# Binder swaps against translation initiation factor IF-1: predict each outcome

The target is translation initiation factor IF-1 from Actinomycetota, and the binder is a 70-residue minibinder.

Target sequence: MSEKEQKIEVDGEVVESYKSGMYRIVLDNGHEALGYTAGKMRRYRIKILIGDRIKLELSPYDLTRGRIVYRYRESDGNVAQPPV

Starting binder sequence: QSEEEEEEELRRLIEERAKSEKEREKYLKTLNLIVYLRRRARRSKSKKAKEQAKLIKKAFEKLRKEIEAQ

Here is the predicted structure of the unmutated complex.
Amino acid sequence: MSEKEQKIEVDGEVVESYKSGMYRIVLDNGHEALGYTAGKMRRYRIKILIGDRIKLELSPYDLTRGRIVYRYRESDGNVAQPPV
Amino acid sequence: QSEEEEEEELRRLIEERAKSEKEREKYLKTLNLIVYLRRRARRSKSKKAKEQAKLIKKAFEKLRKEIEAQ
Repeated sequence: MSEKEQKIEVDGEVVESYKSGMYRIVLDNGHEALGYTAGKMRRYRIKILIGDRIKLELSPYDLTRGRIVYRYRESDGNVAQPPV
Repeated sequence: QSEEEEEEELRRLIEERAKSEKEREKYLKTLNLIVYLRRRARRSKSKKAKEQAKLIKKAFEKLRKEIEAQ
């Protein structure tokens, strides 16, 4: 079990929904990445909608796509500030 | 050699070696993301930020090697 892979974590907003659990994400710095849902998000039927704030995990070997691992919830005091 | 100097050198290499405007734009976007992540990681002294910095260094070296192989 020595192959635990660490990932780069970034936050962003879902701006487009594609087929098969794929999404276009604009990161907080303005860059775009593809996000996909997997594992627990799919198992627990977590729905991802345009406008949602999410956390991505990116591999250092491919920063253009990543796994969506968390959906921030507006009701939990998730206060993702709108752009000023 | 500072991170900023490394970044500028790689930016110039991308401009020199990218085989198309589309590839150039892709590489520059990747470099810009890496620069953003480096600066974010430098703002924290946490163990997590240090781990992120190591991963970001791998991403930078991978990009550099890709461009050097052009």

Every structure and every binding outcome here is a computed estimate, not a measurement, and only experiments could confirm any of it.

## L33M

The starting design is the first baseline. Position 33 sits on the binder's second helix. Sort L33M into one of three bins: stronger binder, weaker binder, or no change.

Weaker binder, by prediction, so the baseline stays as it is. In the baseline, the binder's L33 nestles against the target's L27, H31 and L63. M33 keeps L27 and L63 and trades H31 for L58, but the whole binder settles differently. On the third helix, K48 loses its salt bridge with the target's E9, and Q52 loses its hydrogen bond to E9's backbone. Methionine is greasy too, but longer and more flexible, which may be why it doesn't hold the same arrangement.

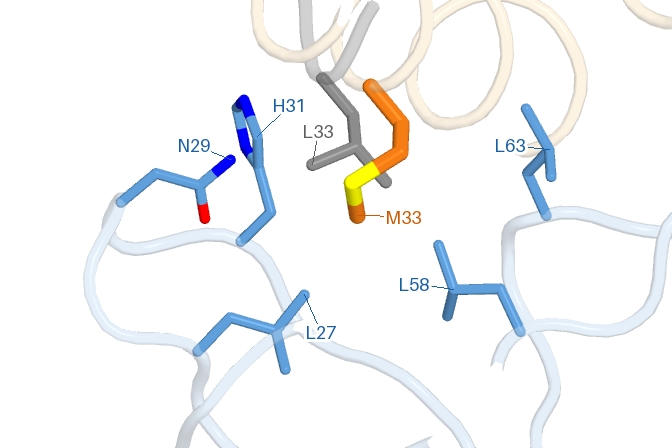
Close-up of L33M, with the old side chain in gray, the new one in orange, and the target's L27, N29, H31, L58 and L63 in blue. In every panel, a dashed line is a polar contact in that particular model; only those that persist from model to model count as bonds in the text.

## Y36N

Also on the binder's second helix, tyrosine gives way to a small polar residue. Does the Y36N variant represent an improvement in binding to the target?

No, a large predicted regression; the baseline is kept. Y36 lies against the target's N29, while N36 has almost no contact with it. Asparagine is much smaller and has no aromatic ring, so it probably leaves this patch of the target largely uncovered.

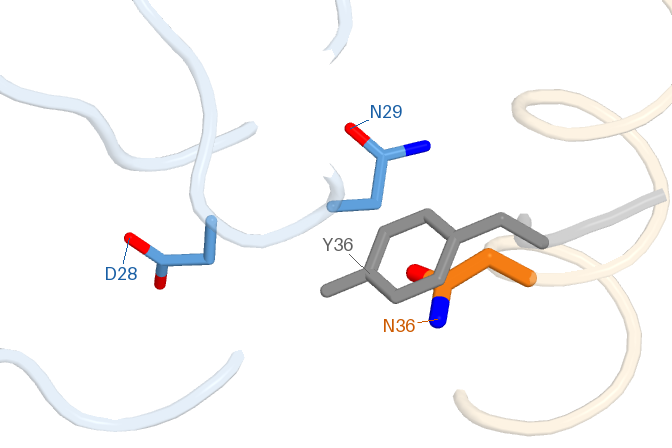
Close-up of Y36N beside the target's D28 and N29.

## I56Q

Position 56 is on the binder's third helix. Indicate whether I56Q raises, lowers, or preserves binding to the target.

It lowers predicted binding, and the swap is dropped. I56 presses against the target's I8, one greasy side chain on another. Q56 makes only a marginal contact there, and its neighbor A59 no longer touches the target's L63. A polar side chain is likely a poor partner for isoleucine, which offers it nothing to hydrogen-bond with through its side chain.

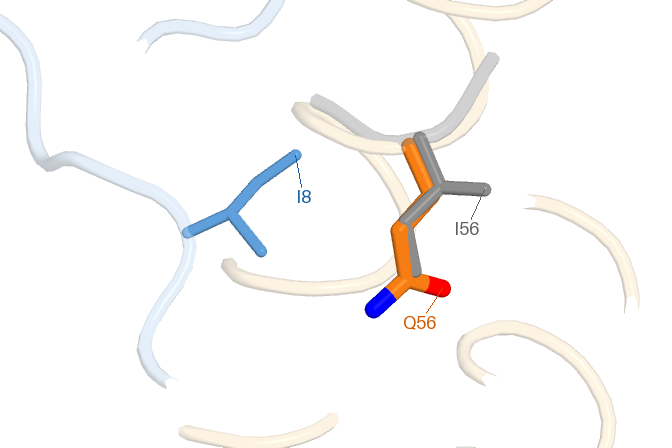
Close-up of I56Q beside the target's I8.

## I56K

Here the same isoleucine becomes a charged residue. Sort I56K into one of three bins: stronger binder, weaker binder, or no change.

Weaker binder, and by a large predicted margin, so I56 remains in the baseline. K56 does still rest against the target's I8, so the direct contact is not what disappears. What goes is a hydrogen bond on the second helix, from the binder's R40 to the backbone of the target's E9. Putting a positive charge against a greasy residue is probably costly in itself.

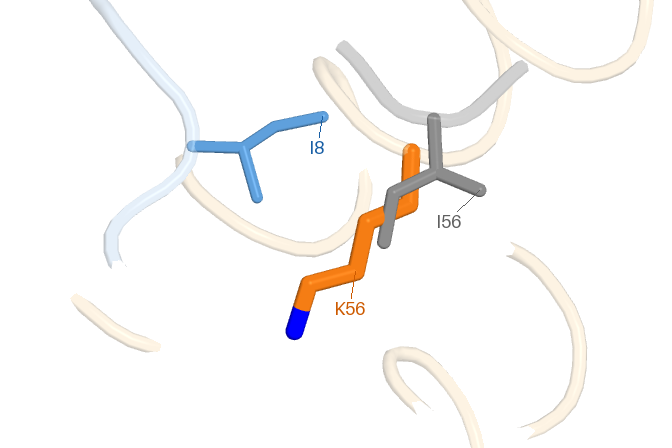
Close-up of I56K beside the target's I8.

## L33Q

At position 33 on the second helix, leucine is now replaced by a polar residue of similar size. Does the L33Q variant represent an improvement in binding to the target?

No, it is predicted to be far worse, and the baseline doesn't change. This is instructive, because Q33 gains hydrogen bonds to the target's N29 and to the backbone of L63, and still touches L63. Against that, contact with the target's L27 and H31 is gone, the pose shifts, the binder's I34 leaves L63, and Q52 loses its hydrogen bond to E9's backbone. The new polar bonds apparently don't repay the loss of greasy packing.

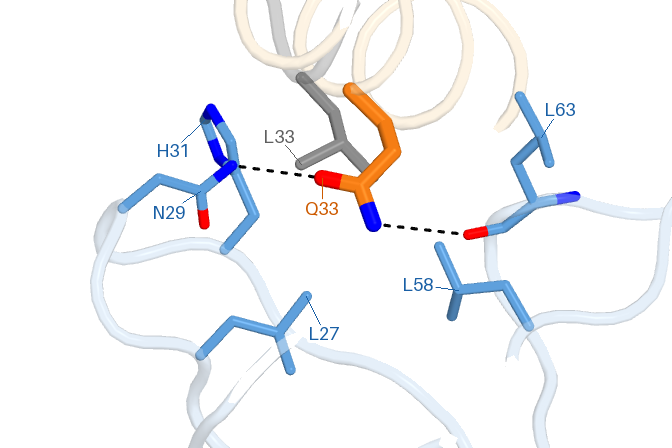
Close-up of L33Q with the target's L27, N29, H31, L58 and L63.

## R40E

Position 40, on the second helix, goes from a positive to a negative charge. Indicate whether R40E raises, lowers, or preserves binding to the target.

It lowers it, with a large predicted drop, so R40 is retained. The baseline's R40 hydrogen-bonds to the backbone of the target's E9. E40 has no lasting contact with the target, and the binder's Q52 also loses its bond to the backbone of the target's K7. Losing the arginine's bond probably matters, and a negative side chain near the acidic E9 is unlikely to help.

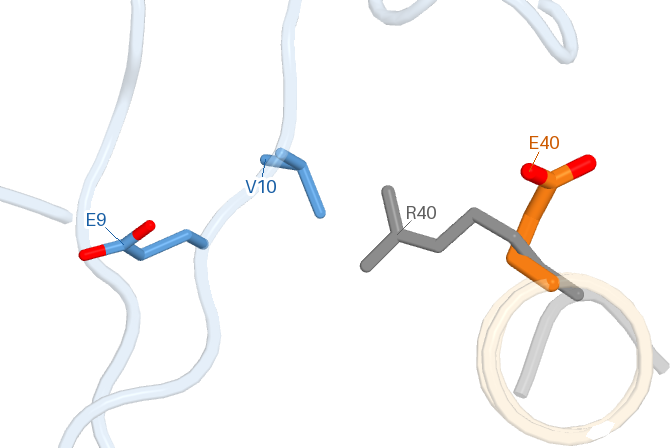
Close-up of R40E beside the target's E9 and V10.

## L55M

On the third helix, one greasy residue replaces another. Sort L55M into one of three bins: stronger binder, weaker binder, or no change.

Weaker binder, far weaker in the prediction, and the swap is not carried forward. The contacts alone would hardly suggest it. L55 touches the target's Q6, K7 and I8; M55 gives up K7 but reaches E5 and P60. Nearby, the binder's K58 even gains a salt bridge with the target's E5, and Q52 gains contact with Q6. The one listed loss elsewhere is Q52's hydrogen bond to E9's backbone, and whether that accounts for so large a drop is unclear.

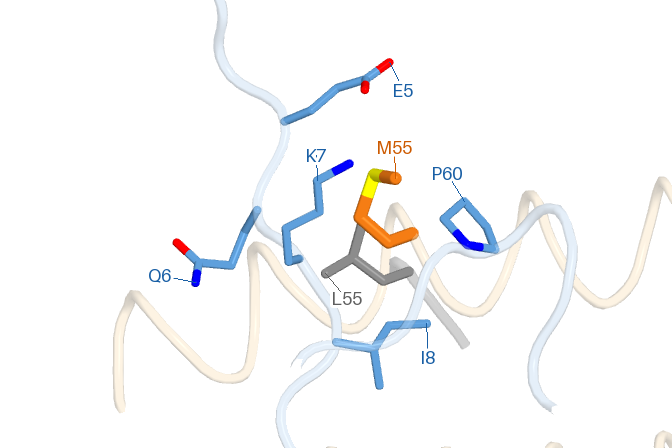
Close-up of L55M with the target's E5, Q6, K7, I8 and P60.

## Q52F

A polar residue on the third helix becomes a large aromatic one. Does the Q52F variant represent an improvement in binding to the target?

No, a severe regression is predicted, and Q52 stays. In the baseline its side chain hydrogen-bonds to the backbone of the target's K7 and E9, and it also lies against I8. With F52, the modelling doesn't settle on a trustworthy placement, so there are no new contacts to interpret. A likely factor is that phenylalanine's side chain can't make those hydrogen bonds.

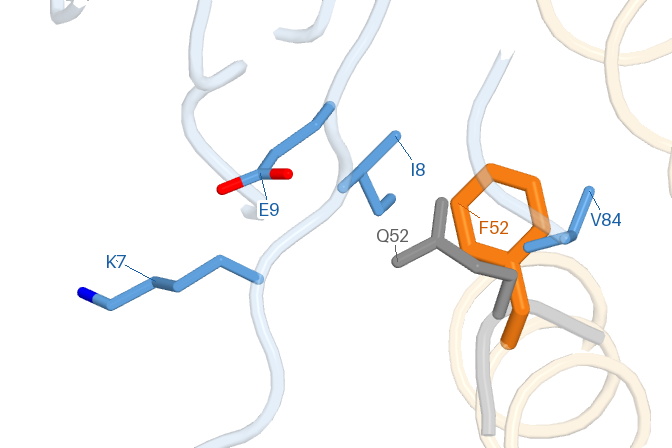
Close-up of Q52F with the target's K7, I8, E9 and V84.

## L55I

Leucine and isoleucine contain the same atoms, branched differently. Indicate whether L55I, on the third helix, raises, lowers, or preserves binding to the target.

It lowers predicted binding, so the baseline keeps L55. I55 holds on to the target's I8 and picks up P60, but drops Q6 and K7. The pose shifts as well: the binder's L33 leaves L27, I34 leaves L63, and K48 loses its salt bridge with E9. New contacts appear, including a salt bridge between the binder's K29 and the target's E32, yet they don't make up the difference. The change of shape may be enough to disturb the fit.

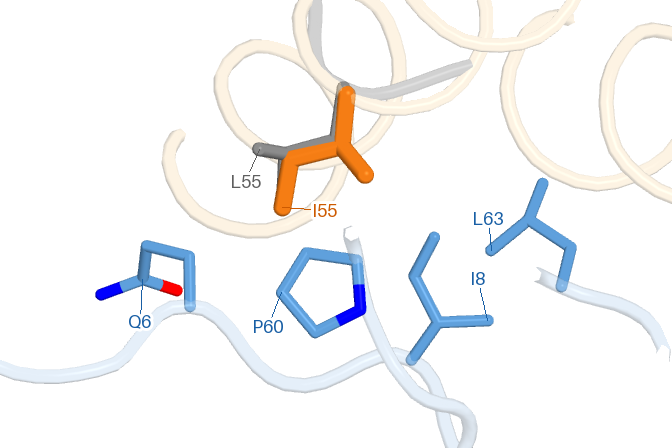
Close-up of L55I, the old binder laid onto the new pose, with the target's Q6, I8, P60 and L63.

## A59V

Position 59, on the third helix, holds a very small side chain. Sort A59V, which makes it modestly larger, into one of three bins: stronger binder, weaker binder, or no change.

Weaker binder, with a large predicted loss, so alanine stays in the baseline. V59 touches the same two target residues as A59 did, P60 and L63. The damage shows up next door, where the binder's Q52 and I56 both lose contact with the target's I8. The added bulk may be holding this part of the helix away from I8.

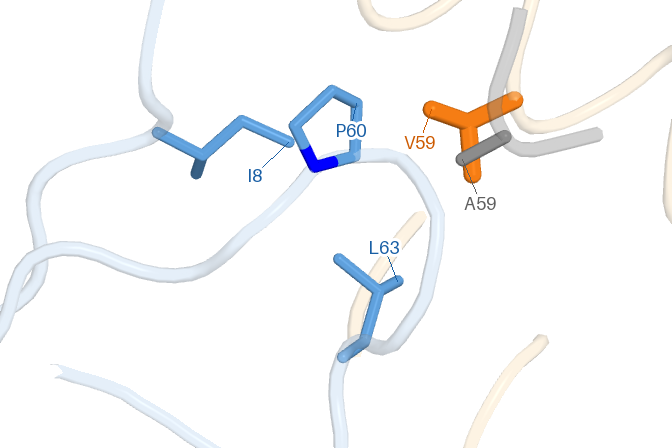
Close-up of A59V with the target's I8, P60 and L63.

## A59L

Now the alanine grows into a leucine. Does the A59L variant represent an improvement in binding to the target?

No, it is predicted to be far worse, and the baseline is unchanged. L59 keeps the target's L63 but loses P60, despite being larger. Elsewhere the binder's Q52 comes away from I8, and L33 from H31. Leucine is well suited to greasy surfaces, so its size is the likelier problem.

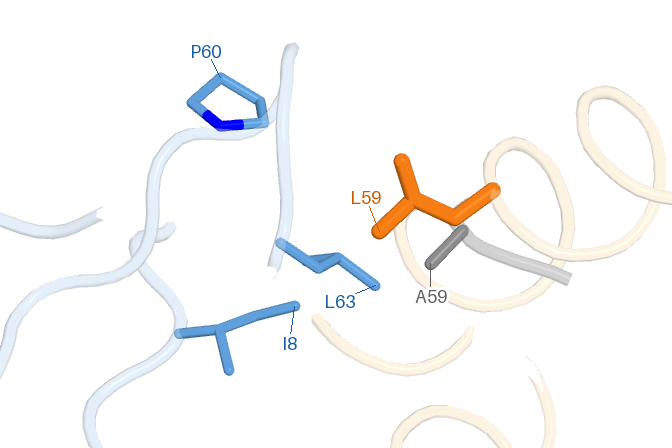
Close-up of A59L with the target's I8, P60 and L63.

## L55F

At position 55 on the third helix, an aromatic ring replaces leucine. Indicate whether L55F raises, lowers, or preserves binding to the target.

It lowers it, by a wide predicted margin, and the swap is discarded. F55 still meets the target's I8 and gains P60 and L63, while Q6 and K7 are lost. The binder's L33 no longer touches L27, and Q52 loses its hydrogen bond to E9's backbone. The bulky ring probably fits only by displacing contacts that the leucine allowed.

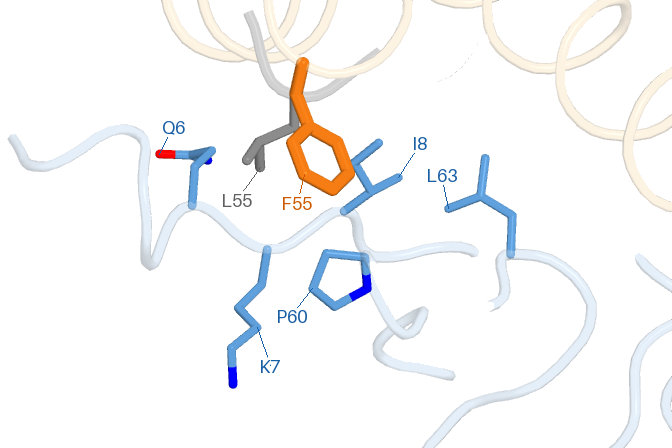
Close-up of L55F with the target's Q6, K7, I8, P60 and L63.

## A59E

Alanine 59 is exchanged for a longer, negatively charged residue. Sort A59E into one of three bins: stronger binder, weaker binder, or no change.

Weaker binder, much weaker by prediction; A59 is kept. E59 still touches the target's L63 but not P60, and the binder's K62 loses its contact with the target's Y61. Glutamate brings both bulk and charge to a spot facing greasy residues, and either could plausibly hurt.

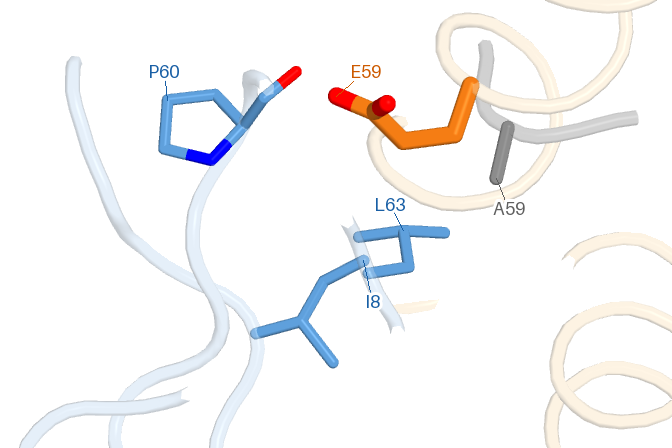
Close-up of A59E with the target's I8, P60 and L63.

## R40N

On the second helix, arginine becomes a shorter, uncharged polar residue. Does the R40N variant represent an improvement in binding to the target?

No, a large regression is expected, and the baseline holds. R40's hydrogen bond to the backbone of the target's E9 vanishes, and N40 finds no stable contact to replace it. Asparagine can form hydrogen bonds, but it is probably too short to do arginine's job here.

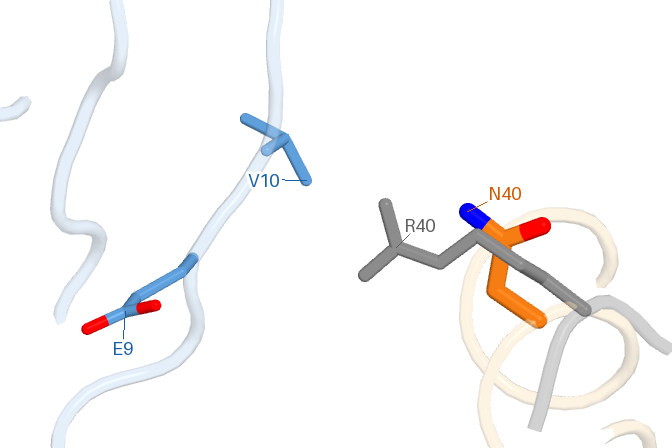
Close-up of R40N beside the target's E9 and V10.

## I56W

On the third helix, isoleucine is replaced by the largest of the natural side chains. Indicate whether I56W raises, lowers, or preserves binding to the target.

It lowers it, and the predicted drop is large, so I56 stays. Where I56 lies against the target's I8, W56 has no stable contact with the target at all. Tryptophan offers plenty of greasy surface, so the likely trouble is its size.

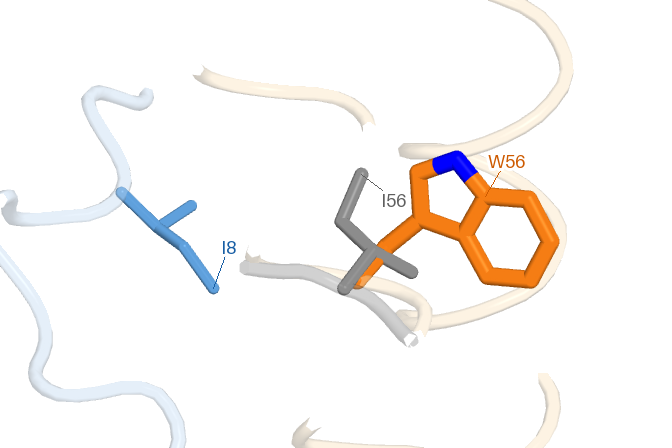
Close-up of I56W beside the target's I8.

## L33H

On the second helix, leucine becomes a ring-bearing polar residue. Sort L33H into one of three bins: stronger binder, weaker binder, or no change.

Weaker binder, far weaker by prediction, so L33 is retained. The baseline's leucine meets the target's L27, H31 and L63, but with H33 the model gives no placement that can be trusted, and so no contacts to compare. Histidine is more polar than leucine and probably suits this greasy contact poorly.

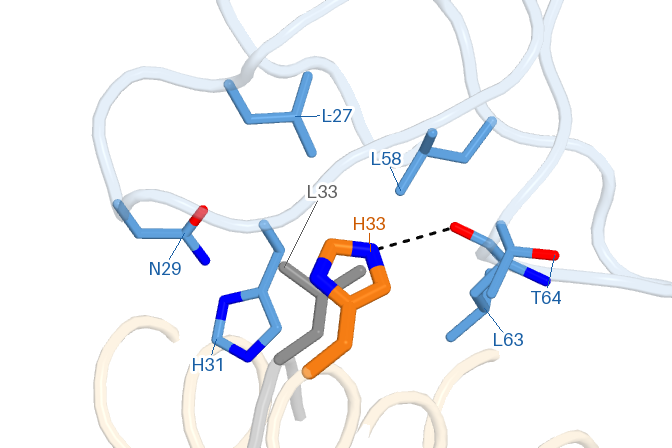
Close-up of L33H with the target's L27, N29, H31, L58, L63 and T64.

## Y36W

One aromatic residue replaces another on the second helix. Does the Y36W variant represent an improvement in binding to the target?

Yes, an improvement is predicted, and Y36W becomes part of the new baseline. Y36 touches only the target's N29; W36 keeps N29 and adds V10 and D28. The binder's L33 loses its contact with H31, but that evidently doesn't cancel the benefit. Tryptophan's larger aromatic surface probably covers more of the target here.

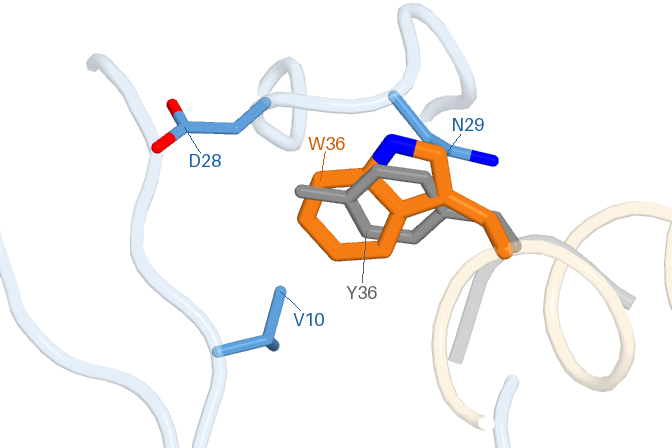
Close-up of Y36W with the target's V10, D28 and N29.

## K29R

The baseline now carries W36. Indicate whether K29R, on the second helix, raises, lowers, or preserves binding to the target.

It preserves it: the prediction is about the same, so K29 stays. Both K29 and R29 lie against the target's H31. The binder's L55 also gains contact with P60, with no clear benefit. Lysine and arginine are both long and positively charged, which likely makes them interchangeable here.

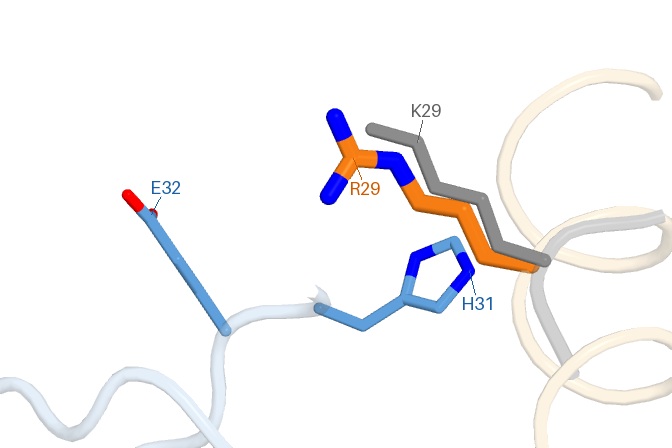
Close-up of K29R beside the target's H31 and E32.

## K62H

Measured against the same W36 baseline, a lysine on the third helix becomes histidine. Sort K62H into one of three bins: stronger binder, weaker binder, or no change.

Stronger binder, by prediction, and the swap joins the baseline. K62 and H62 both rest against the target's Y61, so the partner is the same. Histidine's aromatic ring may simply suit tyrosine's ring better than lysine's flexible chain does. The binder's L33 also gains N29, and L55 gains P60, though that last contact came with K29R too and brought no clear gain there.

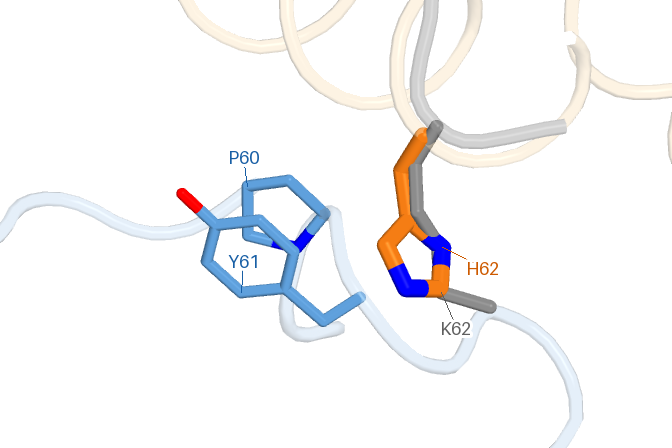
Close-up of K62H beside the target's P60 and Y61.

## The final design

The best design overall is the starting binder with two swaps, Y36W and K62H. It is predicted to bind far better than the start, and its modelled interface is confident.

Final binder sequence: QSEEEEEEELRRLIEERAKSEKEREKYLKTLNLIVWLRRRARRSKSKKAKEQAKLIKKAFEHLRKEIEAQ

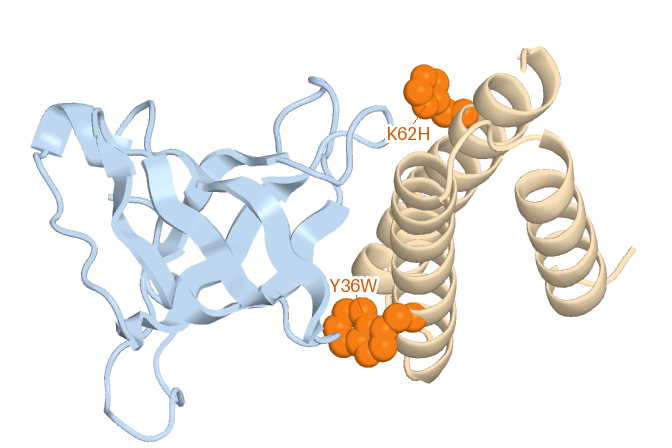
The whole final complex, with the target in pale blue, the binder in pale orange, and the side chains that differ from the start as orange spheres.

## What this target wants from a binder

The predictions favor a binder that lays two helices against IF-1, with greasy side chains at the center and a few well-placed polar ones beside them. At position 33, leucine suits the target's L27 and L63; methionine, glutamine and histidine all do worse, even when glutamine adds hydrogen bonds. At 56, isoleucine suits the target's I8, and polar, charged and very bulky replacements all lose. At 55, leucine outdoes methionine, isoleucine and phenylalanine, so being greasy is not enough, though the contacts don't fully say why.

Position 59 favors a small side chain. Valine, leucine and glutamate are all predicted to be far worse than alanine, and with valine the direct contacts survive while neighboring ones fail.

Position 36 favors a broad aromatic side chain against the target's V10, D28 and N29: tryptophan beats tyrosine, and asparagine is far worse. Position 62 favors histidine over lysine beside the target's Y61, on the evidence of that single comparison.

The polar positions reward reach and bonding. Arginine at 40 hydrogen-bonds to the backbone of E9, and neither glutamate nor asparagine replaces it. Glutamine at 52 bonds to the backbone of K7 and E9, and phenylalanine, the only alternative tried, fails badly. At 29, lysine and arginine seem equally good. The binder's K48 forms a salt bridge with E9 in the final model, but no swap tests it directly.

What the predictions warn against is adding bulk at 56 or 59, putting polar or charged groups at 33 or 56, and counting contacts as if more were always better. L55M gains several and still falls far behind.